The target is ribonuclease H from Thermotogaceae.

Target sequence: MGKYYAVKRGRCPGIYEDWQRAREQVEGFPNAEYRSFASKADALAYLRGETWRCPDFMKDTILVCVDGSYRDGVCGSGIVVCDQEGLHEFYFWTDEPDLAKMRNVAGEILAVLFAVNYALQRGAKRLVVRHDFENLDKWISGEYRTKTFLTEIYREFVDFAKRKNLHIEFEKIKAHSKDPCNERADGLAKLATERKRNVDWKLEVLRDVIRSDESN

Starting minibinder sequence: MKKYTKKDLKKMKPKMKLLAYAEDDDGKSSLYMFSYEGKLYQVEAKSYEDFEKKMVELIKSVQ

Computed backbone of the complex, before any changes:
Amino acid sequence: MGKYYAVKRGRCPGIYEDWQRAREQVEGFPNAEYRSFASKADALAYLRGETWRCPDFMKDTILVCVDGSYRDGVCGSGIVVCDQEGLHEFYFWTDEPDLAKMRNVAGEILAVLFAVNYALQRGAKRLVVRHDFENLDKWISGEYRTKTFLTEIYREFVDFAKRKNLHIEFEKIKAHSKDPCNERADGLAKLATERKRNVDWKLEVLRDVIRSDESN
Amino acid sequence: MKKYTKKDLKKMKPKMKLLAYAEDDDGKSSLYMFSYEGKLYQVEAKSYEDFEKKMVELIKSVQ
């Protein structure tokens, strides 16, 4: 049985299950604010009630905040999801060389691919992607040419999702603007690089699904 | 009643392609994304064995 440590004010705000990791966020940090809970829902409510909440939504809308991180050959991805069921947080990482060579940009693109699939599986009609990356939407609009396998898949899968009647909006926020949702996504992406578990991204699977759908 | 069997897994596994998985913030479960017969799905699971069980149950439920 674990505890949930909600760090409201610290180096990386968020929810931790490991006390040592939570302590690293608050120890020596001025005006640090944290609290432990027996349930994740209570920890989330603590964070939502004082610093950040999911906006009220129409039933079919999902908001995500995405961020990427890179450290020592490892890409991390962080995702905060707000939907009708509340706030959800995910992270993952990869050290696949072809993905990792794009550094934190790869982490953000992979996070968007995750979010698009999440929205599709939930039957959402609208997905709002909040991010602080300069050019994330430009590969989708066609302003940037797709020159890597990752960016090609990114554009193709977003186009696939649009054909499935998912409306996708990109909401760029200014870097270092201290948006709480984006700060949490950043913290999750960095946490992902620390855990360093191998993730076998099979991006060809997305292309196969897209091609199968076009033939039908 | 529409329960997992190893026979179903053996039949379904060659048609499944794992795309990726993402750890939940609690670190005790993962969200698995996969394709089956050209369509995308996802399930949350605590282990790869749990994923295989839930994958079989999900696919049976949509057939």

All structures and binding outcomes described here come from computation, not from measurement.

## Round 1: L40D

L40D, in the binder's third strand, brings a large predicted loss against the starting design, which remains the parent (the best design so far). L40 rests against target F157, L206 and V209, whereas the aspartate variant cannot be placed reliably. Burying a charge among these nonpolar side chains is probably too costly.

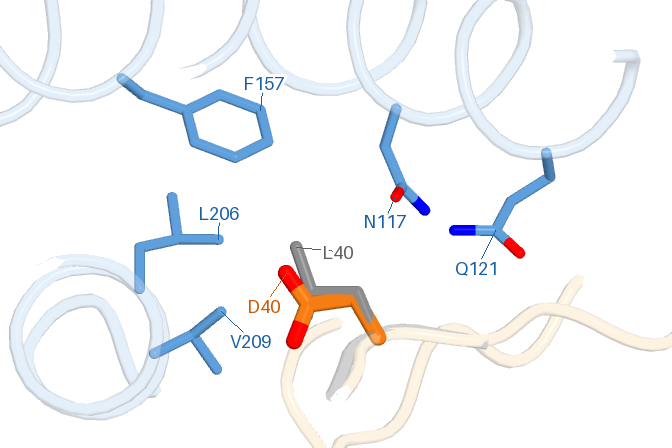
L40D overlaid on the parent's pose, with the old side chain gray, the new one orange, and target N117, Q121, F157, L206 and V209 blue. Only one of the repeated predictions is pictured each time, with dashes for its possible hydrogen bonds; some don't hold up in repeat predictions, and the text doesn't count them.

## Round 2: K28R

The binder loop mutation K28R leaves the prediction essentially unchanged and is not kept. Neither side chain makes lasting contact with the target.

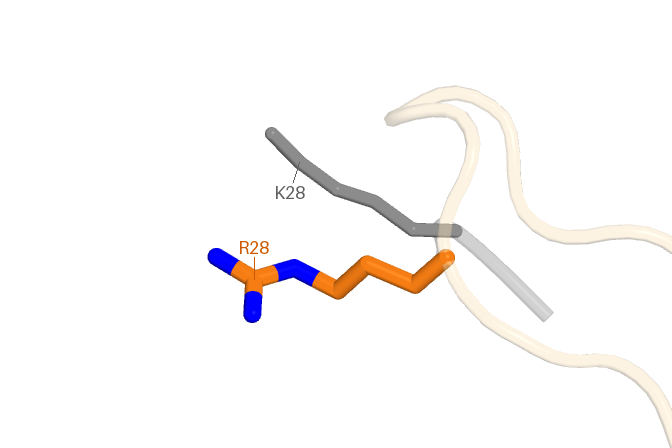
K28R, with the parent overlaid on the new pose and no target residue near enough to show.

## Round 3: D24T

D24T, in the binder's first strand, gives a predicted gain and joins the parent. Aspartate only grazes target E89, F90 and Y91, while threonine settles against F90. That contact may help, as may removing a negative charge near E89.

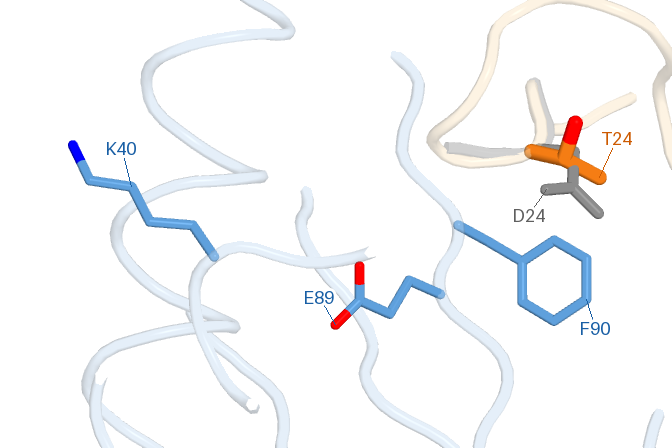
D24T beside target K40, E89 and F90.

## Round 4: A20Y

The calculation disfavors A20Y in the first strand, so alanine stays. Tyrosine keeps alanine's contact with target W201 and reaches F114, but binder L19 loses its packing against W201 and leans on target K202. The large ring seems to disturb its neighbor's fit.

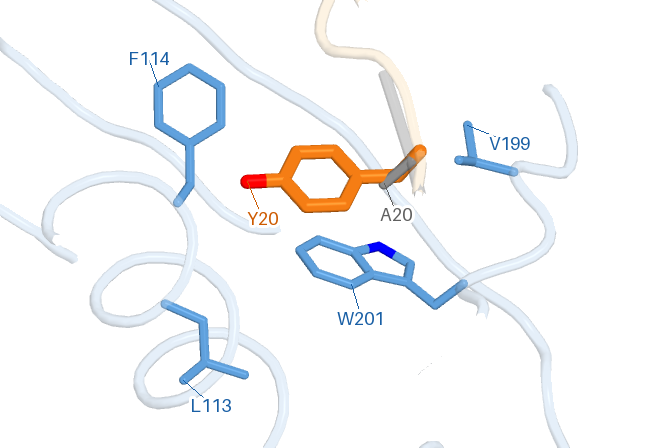
A20Y among target L113, F114, V199 and W201.

## Round 5: L19S

A predicted loss follows from L19S, also in the first strand, and the parent stands. Leucine touches target W201, V205 and L206, of which serine retains only V205. Serine preserves the backbone hydrogen bond to target K202 and adds a bond to that residue's backbone, while binder Y21 gains contact with target R197. Apparently these do not make up for the lost hydrophobic packing.

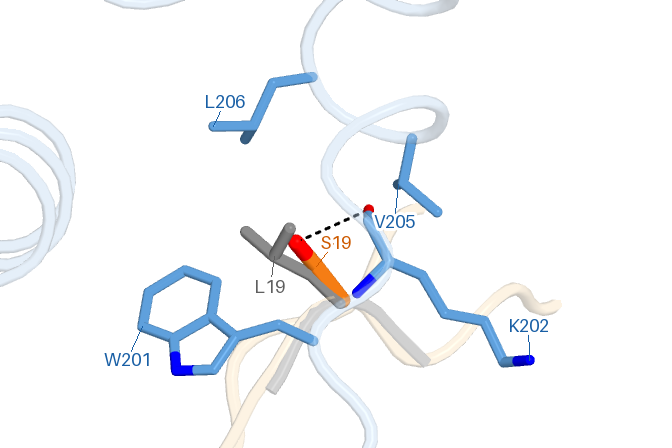
L19S with target W201, K202, V205 and L206.

## Round 6: M33Y

M33Y, in the binder's second strand, is strongly disfavored by the calculation and is dropped. Both residues lie against target F114 and N117, so the contacts alone do not explain this. A rigid ring may fit poorly where flexible methionine can adapt.

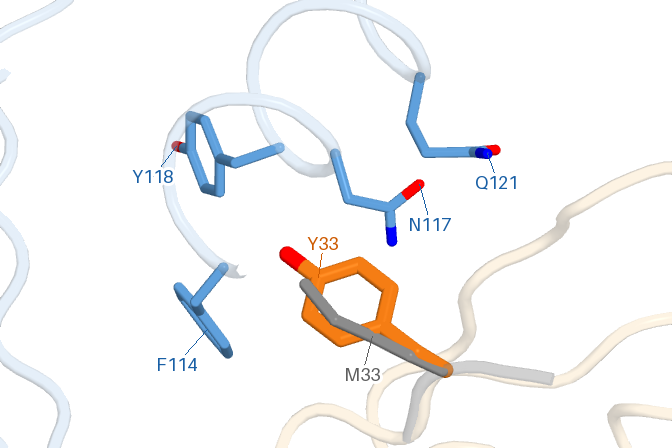
M33Y facing target F114, N117, Y118 and Q121.

## Round 7: T24Y

With T24Y the computed outcome is about level, and threonine remains. Either side chain lies against target F90, suggesting that this position has room for a ring but gains nothing from it.

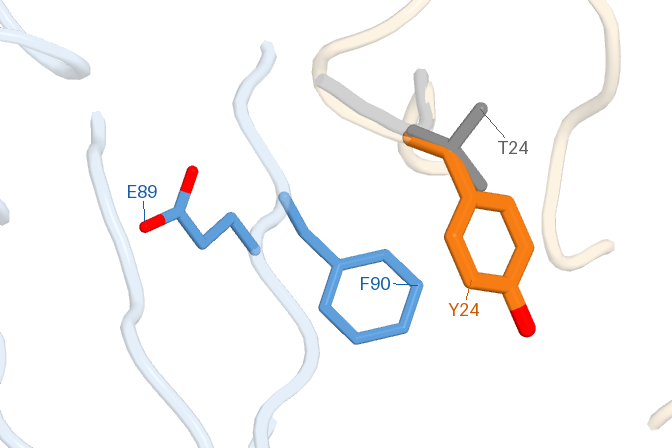
T24Y next to target E89 and F90.

## Round 8: K17F

K17F, in the first strand, produces a predicted loss and is set aside. Phenylalanine maintains the contact with target V205 but cannot form lysine's salt bridge to D208. Losing that charge pair is the likely cost.

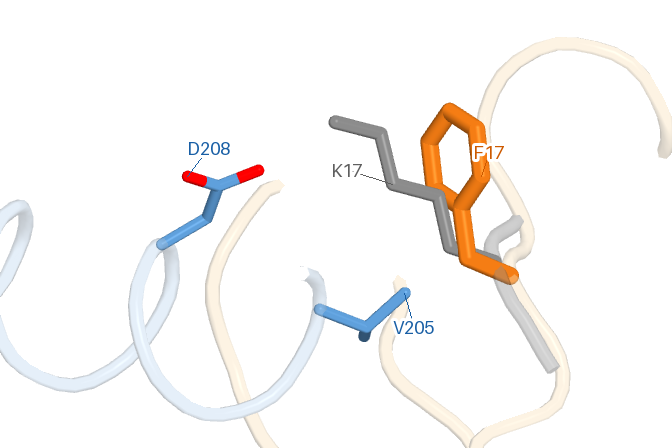
K17F near target V205 and D208.

## Round 9: L19K

For L19K the predicted loss is large, and the parent keeps leucine. No dependable binding pose emerges for the variant. The nonpolar patch of target W201, V205 and L206 presumably suits a charged side chain even less than it suits serine.

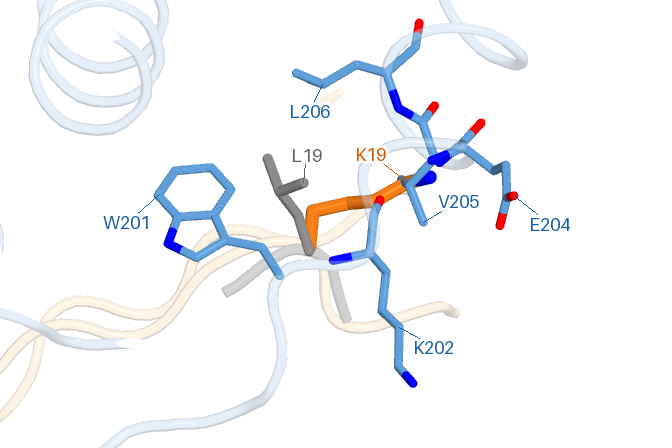
L19K overlaid on the parent's pose, with target W201, K202, E204, V205 and L206.

## Round 10: G38A

G38A, in a binder loop, is neutral in the calculation and is not carried forward. Glycine and alanine both merely brush target V209 and S212, so the added methyl group appears to contribute little.

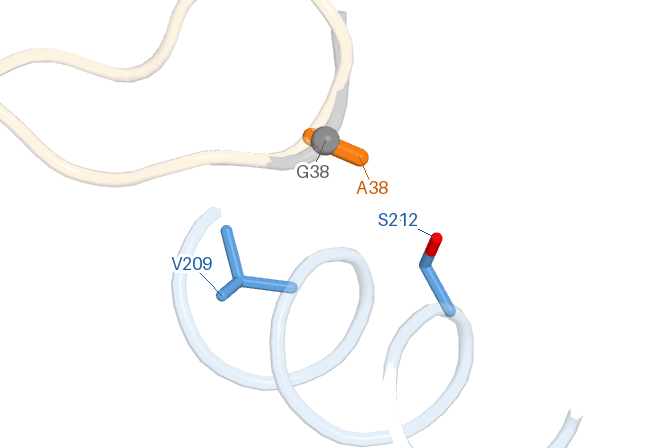
G38A near target V209 and S212.

## Round 11: L31W

The calculation heavily disfavors L31W in the second strand, leaving the parent as it is. Like leucine, tryptophan contacts target F90, F114 and Y118, and it also reaches R122. Binder Q42 gains a hydrogen bond to target N117, but binder Y21 and T24 lose their packing against target V199 and F90, respectively. The bulky indole may shift how the whole sheet sits.

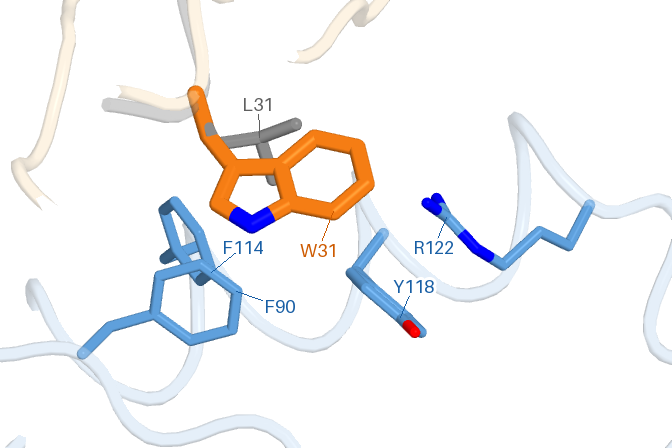
L31W among target F90, F114, Y118 and R122.

## Round 12: M33F

M33F gives a large predicted loss, so methionine stays. Contacts with target F114 and N117 again persist and offer no explanation. Since phenylalanine lacks tyrosine's hydroxyl, the ring they share is the likelier problem.

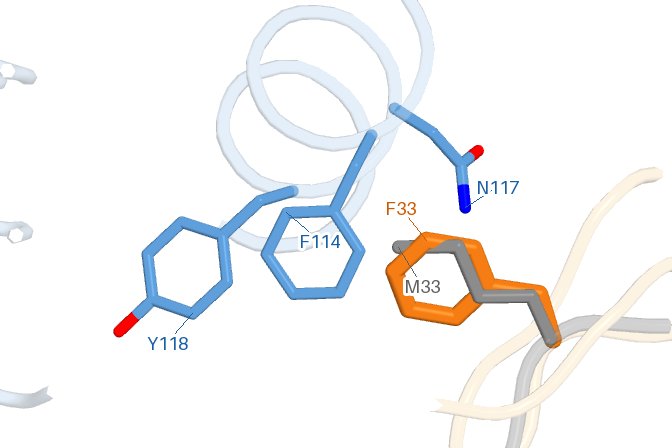
M33F facing target F114, N117 and Y118.

## Round 13: E23I

E23I, in the first strand, is favored by the calculation and enters the parent. Isoleucine retains both the backbone hydrogen bond and the packing with target Y91, and trades glutamate's salt bridge to R197 for contact with W93. Covering these aromatic rings seems worth more than the charge pair, and isoleucine's preference for strands may also help.

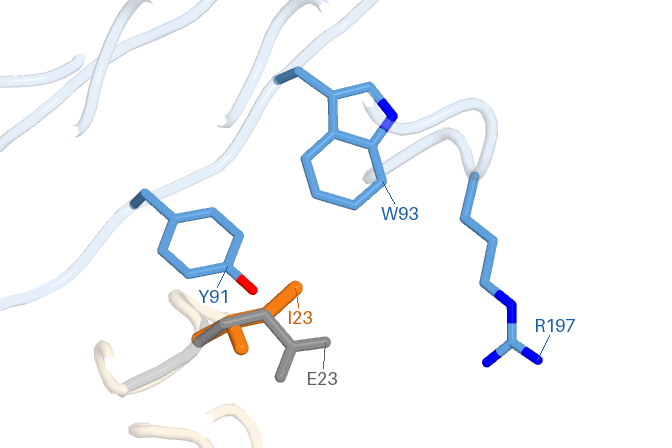
E23I with target Y91, W93 and R197.

## Round 14: D25G

In the loop after the first strand, D25G yields a predicted gain and is kept. Aspartate forms a backbone hydrogen bond with target E89 but also presses a negative side chain against that glutamate. Glycine preserves the bond and probably relieves the repulsion.

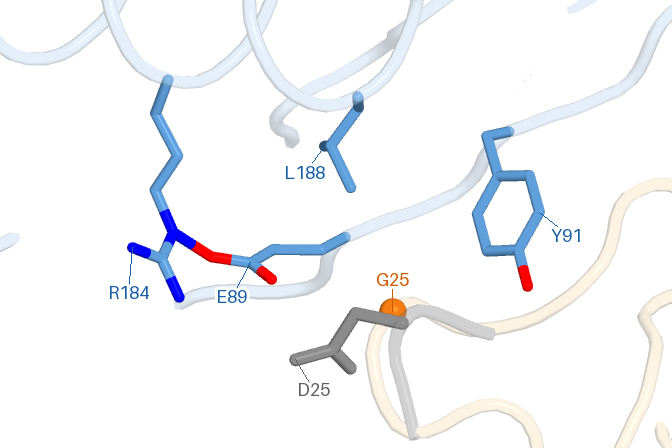
D25G near target E89, Y91, R184 and L188.

## Round 15: T24S

T24S makes no appreciable difference to the prediction, and the parent retains threonine. Serine gives up the packing against target F90, only skimming it along with E89 and Y91. Because serine and tyrosine each match threonine, the gain in round 3 probably owes more to removing aspartate than to touching F90.

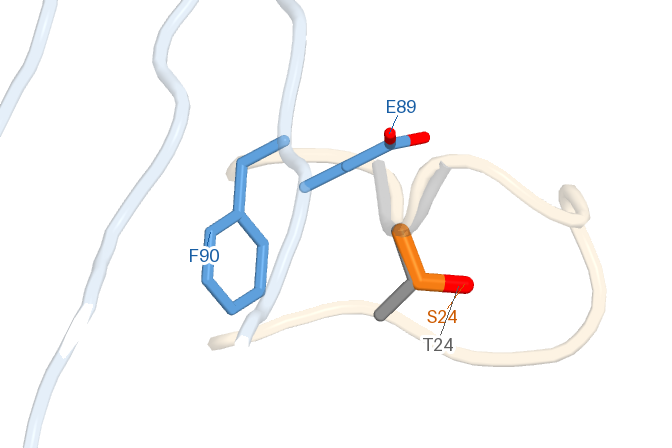
T24S beside target E89 and F90.

## Round 16: A20V

The calculation favors A20V, which is adopted. Valine rests against target W201 as alanine does. Nearby, binder M33 exchanges contact with target W201 for Y118, and binder L40 picks up target N117. A modest increase in size plausibly improves the fit where tyrosine is too large.

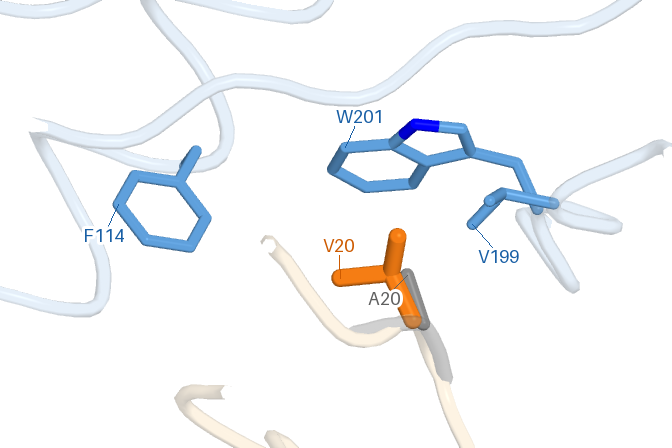
A20V among target F114, V199 and W201.

## The final design and what the target wants

The best design overall combines A20V, E23I, D24T and D25G, for a large predicted gain over the start.

Final sequence: MKKYTKKDLKKMKPKMKLLVYAITGDGKSSLYMFSYEGKLYQVEAKSYEDFEKKMVELIKSVQ

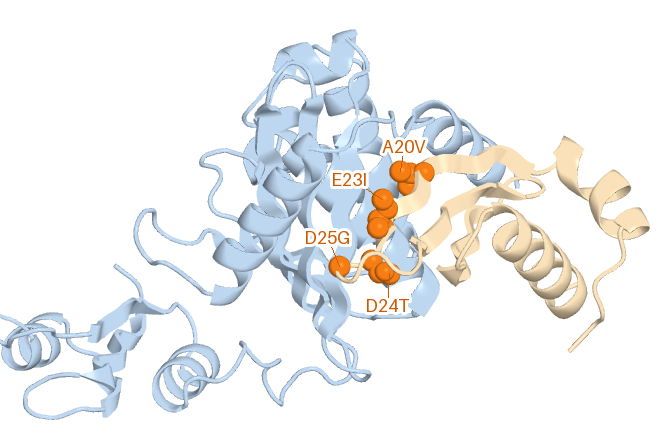
The final complex, with the target pale blue, the binder pale orange and side chains that differ from the start as orange spheres.

The predictions favor a binder whose first strand and adjoining loop make backbone hydrogen bonds to target K202, Y91 and E89, supported by nonpolar side chains of moderate size. Binder L19 and L40 cover the hydrophobic surface formed by target W201, V205, L206, V209 and F157. Binder L31 and a flexible M33 suit the region around target F114 and Y118. Branched side chains do well at binder positions 20 and 23, with valine against target W201 and isoleucine against Y91 and W93. Binder Y21, A22 and Q42 also make contact, but their preferences are untested.

For charge, the predictions favor keeping binder K17 opposite target D208, and leaving binder positions 24 and 25 uncharged near target E89. Threonine, serine or tyrosine serves at 24, and glycine at 25. They disfavor serine or lysine at binder position 19, aspartate at 40, and the aromatic replacements tried at 20, 31 and 33, even when a ring reaches more of the target.